# Tuning a nanobody against a helical site on TnpV

The site on the bacterial protein TnpV poses a problem of mixed chemistry. Its helices set acidic and basic side chains close beside aliphatic and aromatic ones, so a binder must cover nonpolar surface while leaving the nearby charges a partner or access to water. The binder here is a nanobody (VHH) of 126 residues. All structures and binding outcomes below come from computational prediction, and none is an experimental measurement.

Target sequence: MKEKIIENGIEYVKRGDYYYPNVEVPKKRYPIGVYGRLHKEFIKEYRKGFYTSLILQGKLDEYIYEIDREAYNMLNDLISKYAEQEGVTEKLKAENQMLWVQRMNNIRSRVTDIVNSDFIFV

Starting nanobody: QVQLVESGGGLVQAGGSLRLSCAVSGRTYIVPLVGWFRQAPGKEREFVAGIRIYLGTTYVADSAKGRFTISRDNAKNSVYLQMDSLKPEDTALYYCAAAKNPDGFNPSDPDDYDYWGQGTQVTVSS

The two are predicted to dock like this:
Amino acid sequence: MKEKIIENGIEYVKRGDYYYPNVEVPKKRYPIGVYGRLHKEFIKEYRKGFYTSLILQGKLDEYIYEIDREAYNMLNDLISKYAEQEGVTEKLKAENQMLWVQRMNNIRSRVTDIVNSDFIFV
Amino acid sequence: QVQLVESGGGLVQAGGSLRLSCAVSGRTYIVPLVGWFRQAPGKEREFVAGIRIYLGTTYVADSAKGRFTISRDNAKNSVYLQMDSLKPEDTALYYCAAAKNPDGFNPSDPDDYDYWGQGTQVTVSS
């Protein structure tokens, strides 16, 4: 059966065995990036009870949005702190842009590993 | 791996204000939730307020609503409790606490917090 159909100018989406009006729910912004998507798949696979409870409460999308936002804010905070601690500054960028890029990439890689291991895949 | 140090307690008259500070050090990124608890003599530890460090969401106990405000300064790894309109019943030892994982925990349950500070005394005289 089609995932979506249009009947009398109204779009319907299939959810299980039934079609529902695809009306936009009142706009709560739930744009999520890679961290939200990764965490959602993680809890769906490895935390099935928790995942199911969020669905039953109608709170999954909000929870995933919050995790995605927290992860990005944590990432940016840690990158800033590691850059300051390790002397990866605007002065270094002006004096040796290639070295600055190399060191910043190293910081981003390490911080990404931290956010993944300590926040997303838990 | 995480240390918490409270400060800002003291003696204040009823109706006065105090600002408590909680300095978080160590692996601060593993504790995205910080809360304040208090314990008066002969009573159990009671939740006051909590904040999700990276999201900014706050939780405030009914006894403190309208009087206490929790905030954070992530650049300083610090969380603050602004306490206004203080009453003698607010007299207690105030603890900062931090939790590793916000999913499925109760922000008001002290058993869900993994790290605790030493406490700072707040005394409100009439």
């Amino acid at each position: 059966m089609k995932e979506k159909i249009i009947e009398n100018g109204i779009e319907y989406v299939k959810r299980g065995d039934y079609y529902y009006p695809n009306v936009e729910v009142p706009k709560k912004r739930y744009p999520i990036g890679v961290y939200g998507r990764l965490h959602k798949e993680f809890i769906k696979e490895y935390r099935k009870g928790f995942y199911t409870s969020l669905i039953l409460q109608g709170k999954l999308d909000e929870y995933i949005y919050e995790i995605d936002r927290e992860a990005y804010n944590m990432l940016n905070d840690l990158i800033s702190k590691y850059a300051e601690q390790e002397g990866v500054t605007e002065k270094l960028k002006a004096e040796n842009q290639m070295l600055w890029v190399q060191r910043m990439n190293n910081i981003r890689s390490r911080v990404t590993d931290i956010v993944n291991s300590d926040f997303i895949f838990v | 791996q995480v240390q918490l140090v409270e400060s800002g307690g003291g003696l204040v008259q009823a109706g006065g204000s105090l600002r408590l500070s909680c300095a978080v050090s160590g692996r601060t990124y593993i504790v995205p939730l910080v809360g304040w608890f208090r314990q008066a003599p002969g009573k159990e530890r009671e939740f006051v307020a909590g904040i999700r460090i990276y999201l900014g969401t706050t939780y405030v106990a009914d006894s403190a609503k309208g009087r206490f405000t929790i905030s954070r300064d992530n650049a300083k790894n610090s969380v603050y409790l602004q306490m206004d309109s203080l009453k003698p019943e607010d007299t207690a030892l105030y603890y900062c606490a931090a939790a590793k994982n916000p999913d499925g925990f109760n922000p008001s349950d002290p058993d869900d917090y993994d790290y605790w500070g030493q406490g700072t005394q707040v005394t409100v005289s009439s």

Residues are numbered sequentially along each chain, not by an antibody convention. Substitutions are always in the binder. Each variant is built from and compared with the reference, the best design up to that point, which is initially the starting nanobody.

## 1. Y54→N/L55→H

The paired CDR2 substitution Y54→N/L55→H is computed to be strongly unfavorable. In the reference, Y54 lies against target E70, N73, M74 and D77, with a hydrogen bond from its backbone to N73, while L55 rests on target E66 and E70. With both made more polar, the nanobody has no reliable placement. This variant alone cannot say which change is responsible.

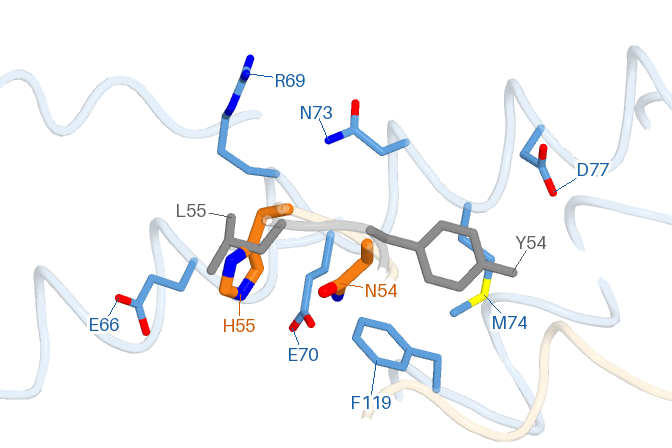
Y54→N/L55→H is overlaid on the reference pose near target E66, E70, N73, M74 and D77, with old side chains gray, new ones orange and target residues blue. Dashes in these pictures mark polar contacts in a single prediction; the text counts only contacts that most of the models share.

## 2. I30→H/R52→D

With I30→H/R52→D, the nanobody is predicted to bind far more weakly. I30 in CDR1 only grazes target D118, whereas R52 in CDR2 forms salt bridges with target E66 and E70. The variant's docking is uncertain. An aspartate facing two glutamates would plausibly be repelled, although the histidine may also contribute.

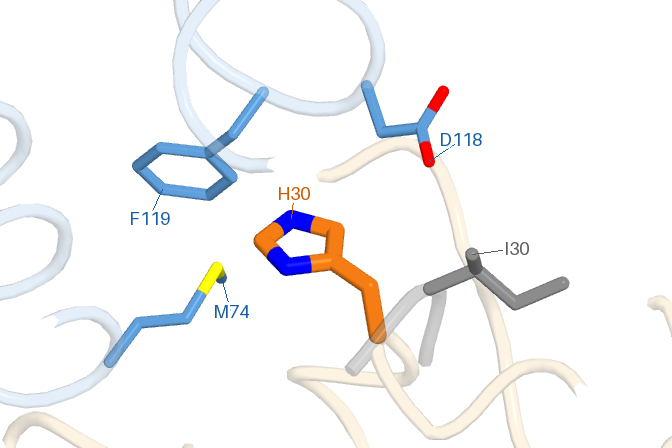
I30→H is overlaid on the reference pose beside target M74, D118 and F119.

## 3. R52→F

The predicted effect of R52→F is strongly negative, and no dependable pose emerges. Phenylalanine keeps a large side chain here but cannot pair with target E66 and E70, which suggests that bulk does not replace the charge.

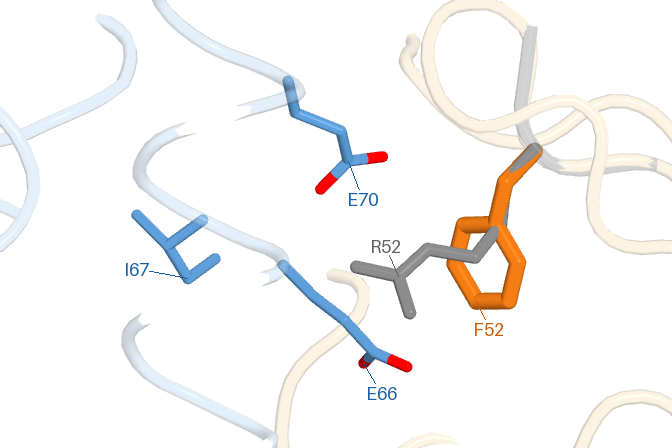
R52→F is superimposed on the reference pose with target E66, I67 and E70.

## 4. R52→V

R52→V is computed to be highly unfavorable, leaving the binder's position unresolved. Valine is short as well as neutral. With both a large and a small nonpolar residue faring badly, the likeliest common cause is the loss of the salt bridges to target E66 and E70.

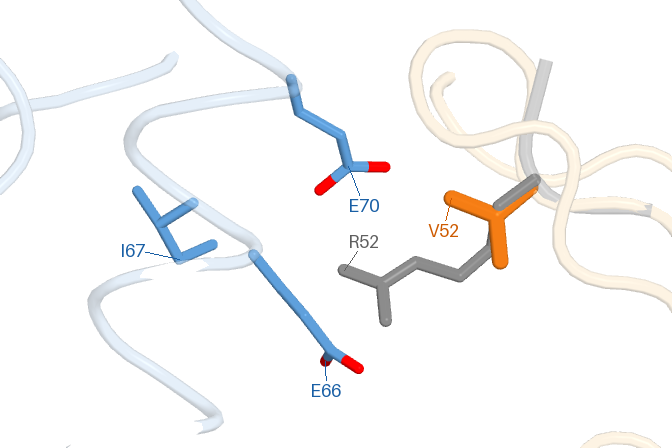
R52→V is placed on the reference pose next to target E66, I67 and E70.

## 5. L55→V

The L55→V variant is predicted to bind more weakly. Leucine touches target E66 and E70, while valine touches R69 and E70. Elsewhere, binder R52 loses its salt bridge to E66, and binder D103 in CDR3 loses contact with target Y63. Leucine's extra reach may help seat the loop so that these other contacts can form.

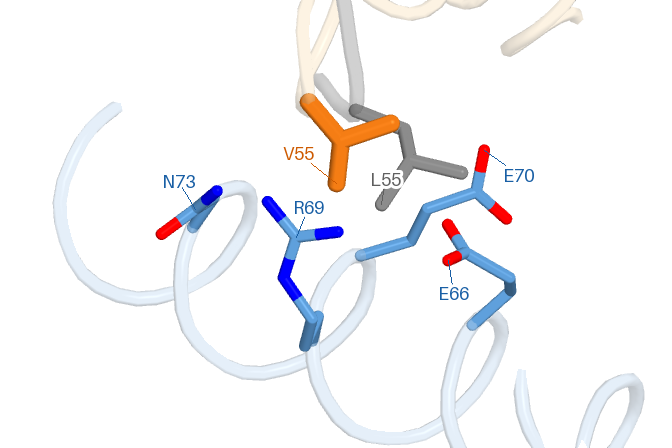
L55→V is shown among target E66, R69, E70 and N73.

## 6. L55→K

For L55→K, the predicted effect is large and negative, and no trustworthy complex is obtained. Lysine might look suited to target E66 and E70, but glutamates also have nonpolar methylene groups, which leucine can pack against. A flexible cation may do this poorly, especially with binder R52 and target R69 nearby.

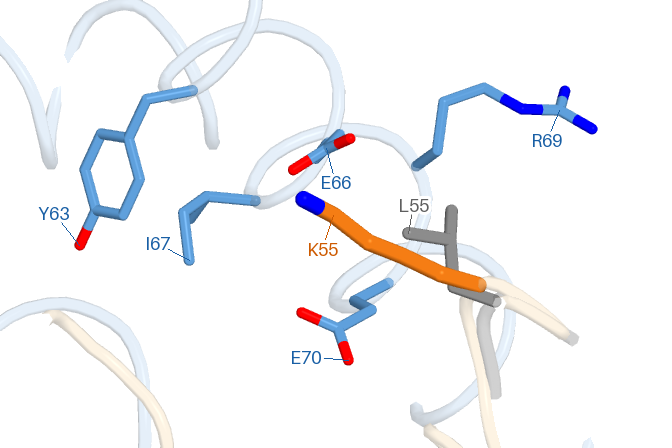
L55→K is overlaid on the reference pose near target E66, R69 and E70.

## 7. Y54→N

On its own, Y54→N is computed to be very unfavorable, with no well-defined pose. Asparagine is probably too short to cover the stretch from target E70 to D77 as tyrosine does. This substitution would suffice to explain the first variant's result, so the effect of histidine at 55 remains unknown.

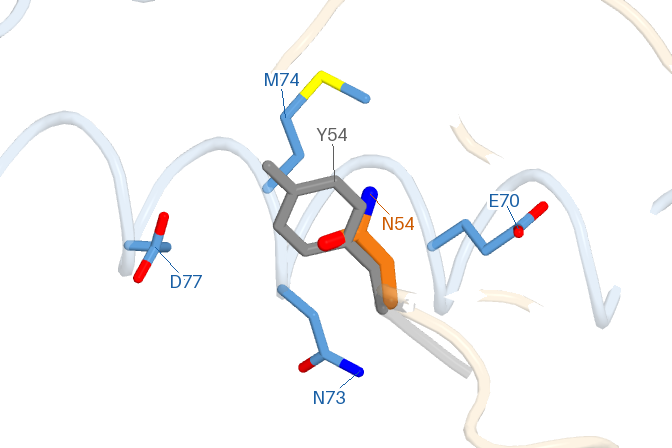
Y54→N is set on the reference pose against target E70, N73, M74 and D77.

## 8. Y54→F

With Y54→F, binding is predicted to be much weaker, and the nanobody cannot be placed with confidence. Only the hydroxyl is removed, so a ring alone seems insufficient. The contacts do not explain why: the hydrogen bond to target N73 comes from the backbone, which phenylalanine retains.

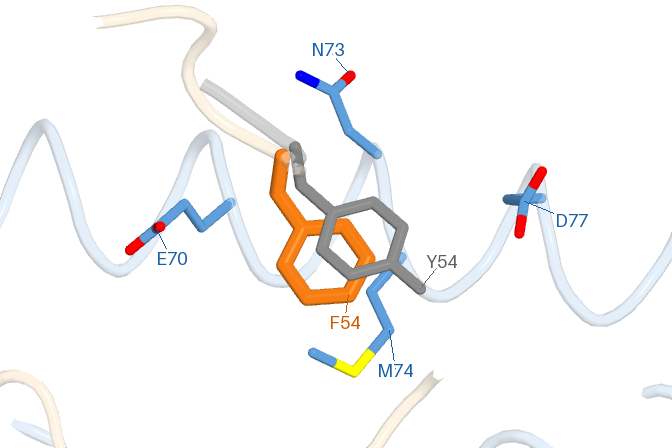
Y54→F is overlaid on the reference pose with target E70, N73, M74 and D77.

## 9. Y54→R

Y54→R has a strongly negative predicted effect and gives no reliable binding geometry. Arginine could in principle pair with target E70 or D77, but tyrosine also lies on N73 and M74. A flexible charged chain is presumably a poor stand-in for that rigid, flat surface.

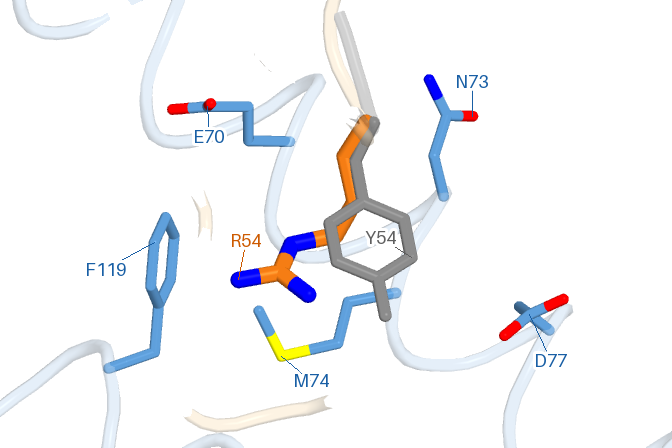
Y54→R is superimposed on the reference pose near target E70, N73, M74 and D77.

## 10. Y29→F

The CDR1 substitution Y29→F is computed to be favorable, and this variant becomes the reference. Y29 sits against target M74, L78 and I114, yet F29 makes no persistent contact with the target. The contacts therefore do not account for the gain. One possibility is that removing the hydroxyl lets CDR1 settle differently.

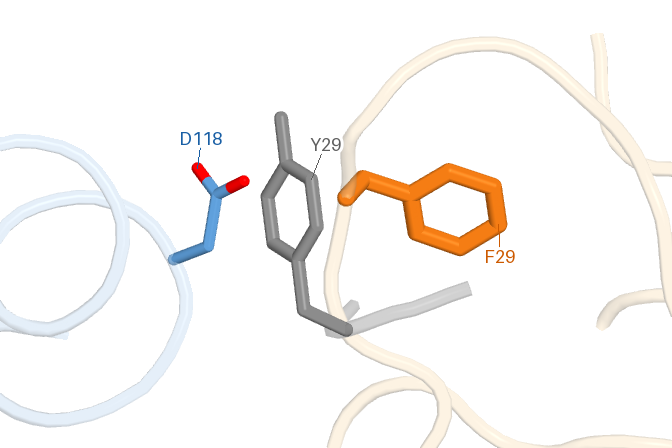
Y29→F is shown with target D118, with the previous binder laid onto the new pose.

## 11. T28→F

T28→F leaves predicted binding about the same and is not kept. The CDR1 threonine has no lasting target contact, while phenylalanine reaches target Y82 and I114. Such nonpolar partners suit an aromatic ring, but an added contact need not bring a net benefit.

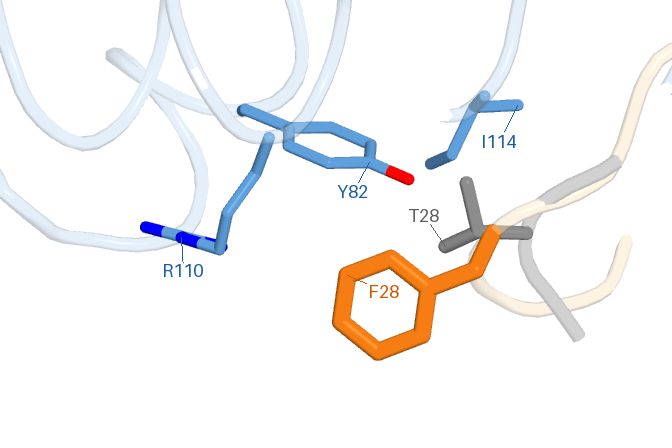
T28→F is shown beside target Y82, R110 and I114.

## 12. L55→K

In the reference carrying F29, L55→K is predicted to bind far more weakly. Leucine here rests on target E66, R69 and E70, and the lysine variant again lacks a credible pose. The repeat supports the inference that this spot needs nonpolar packing more than another positive charge.

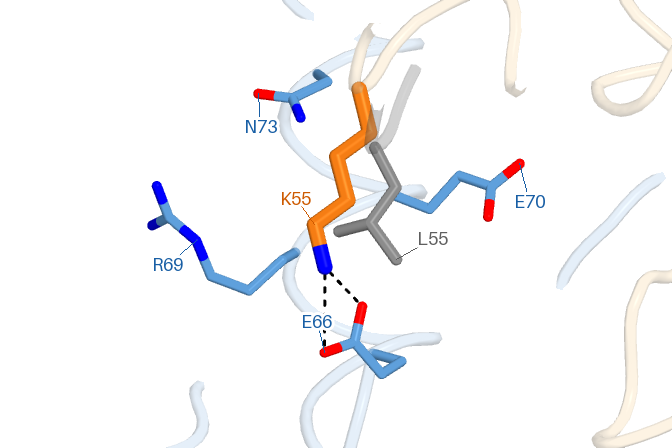
L55→K is shown with target E66, R69, E70 and N73.

## 13. Y54→Q

Y54→Q is computed to be strongly unfavorable, and its placement is indeterminate. Glutamine is longer than asparagine and can make hydrogen bonds, but it probably cannot match tyrosine's broad contact with target E70, N73, M74 and D77.

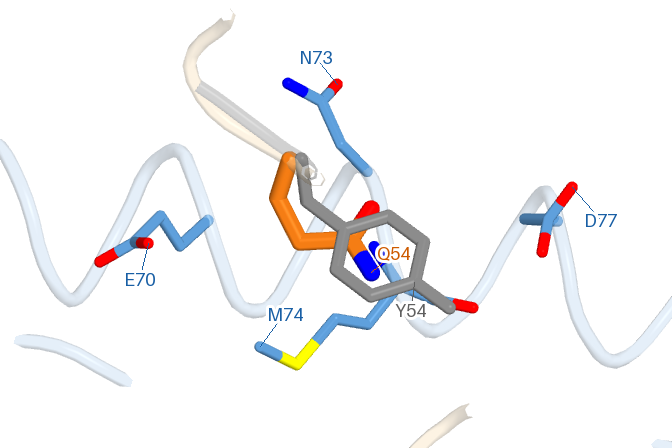
Y54→Q is overlaid on the reference pose by target E70, N73, M74 and D77.

## 14. T28→M/D103→I

The predicted effect of T28→M/D103→I is positive, and both substitutions enter the reference. Neither threonine nor methionine at 28 touches the target consistently at this stage. In CDR3, D103 forms a salt bridge with target R47 and contacts F50 and Y63. I103 gives up the salt bridge and Y63, and packs against R47 and F50.

Isoleucine may suit the F50 ring and the hydrocarbon part of R47 better than a carboxylate, which is costly to strip of water. Neither substitution is tested alone, however, so the gain belongs to the pair.

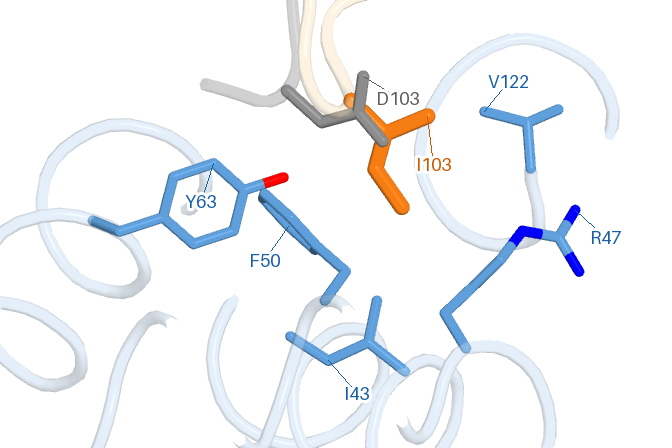
D103→I is shown among target I43, R47, F50, Y63 and V122.

## 15. P102→I

With P102→I in CDR3, the nanobody is predicted to bind more tightly, and the substitution is carried forward. Proline contacts target I67 and F119. Isoleucine keeps only F119, but the neighboring binder I103 now reaches target V122. Removing proline's backbone constraint may let the two isoleucines fit this nonpolar patch better.

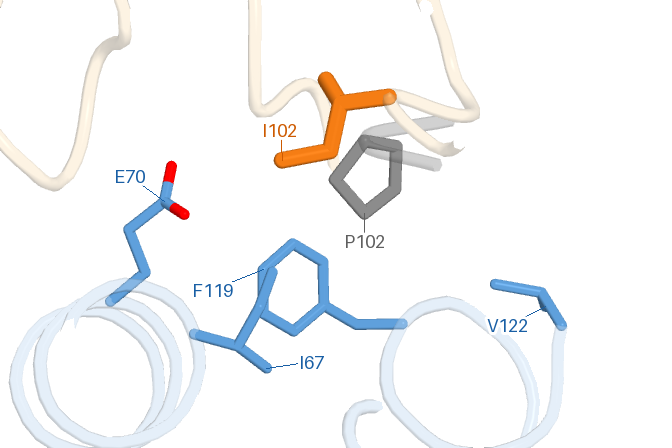
P102→I is shown with target I67, E70, F119 and V122.

## 16. Y54→Q

Applied to the updated reference, Y54→Q is computed to be highly unfavorable. This time there is a pose to inspect: glutamine keeps contact with target E70, N73 and M74, along with the backbone hydrogen bond to N73, but loses D77. That bond is evidently not enough, and tyrosine's full reach and shape appear to matter.

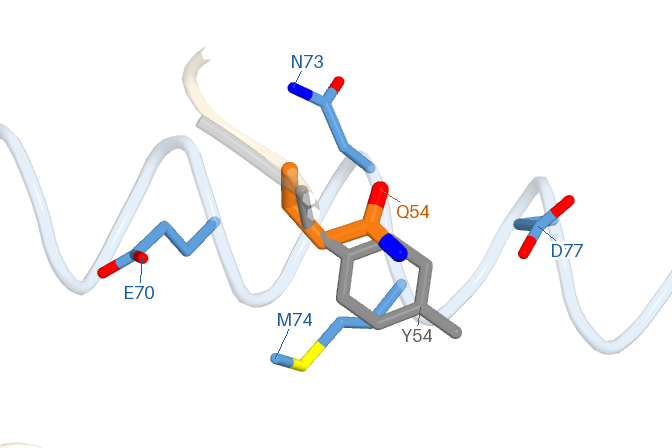
Y54→Q is shown against target E70, N73, M74 and D77.

## 17. Y54→A

Y54→A is predicted to bind much more weakly, with no convincing pose. A methyl group can replace little of tyrosine's packing on target E70, N73, M74 and D77. As with the other replacements, the likely problem is losing the complete phenol side chain.

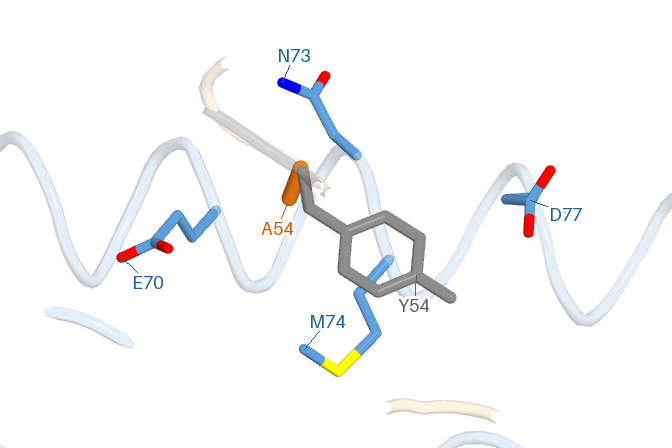
Y54→A is laid onto the reference pose near target E70, N73, M74 and D77.

## The resulting design

The best design overall is variant 15, carrying T28→M/Y29→F/P102→I/D103→I. It is predicted to bind far more tightly than the starting nanobody, with a confidently modelled interface.

Final nanobody: QVQLVESGGGLVQAGGSLRLSCAVSGRMFIVPLVGWFRQAPGKEREFVAGIRIYLGTTYVADSAKGRFTISRDNAKNSVYLQMDSLKPEDTALYYCAAAKNIIGFNPSDPDDYDYWGQGTQVTVSS

Its CDR1 meets the target differently from the start. M28 now lies on target Y82 and I114, and I30 covers target M74, I114 and D118. The initial salt bridge between binder R27 and target D118 no longer appears.

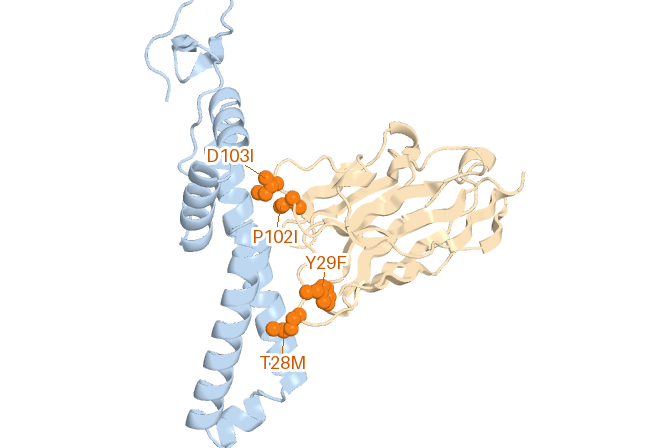
The whole final complex is shown with the target pale blue, the binder pale orange and the side chains that differ from the start as orange spheres.

## What this target wants from a binder

The predictions favor a specific trio in CDR2: arginine at 52 to pair with target E66 and E70, tyrosine at 54 to span E70, N73, M74 and D77, and leucine at 55 to pack on E66 and E70. They argue against nonpolar residues at 52, valine or lysine at 55, and every replacement tried at 54, even phenylalanine.

Around this core, the predictions favor nonpolar side chains. In CDR3, isoleucines at 102 and 103 meet target F119, F50 and V122. In CDR1, M28 and I30 cover the patch around target I114, and phenylalanine is preferred to tyrosine at 29 despite lacking a direct contact. The support for M28 and I103 is joint. Binder P32 on target F119, and the hydrogen bonds from framework N74 and N77 to target K81, appear in both the starting and final models, but their importance is untested.

Avoid adding positive charge merely because the target has acidic residues nearby. On this site, the predictions favor keeping the CDR2 charge pairing and shape intact while refining the nonpolar packing of the other two loops.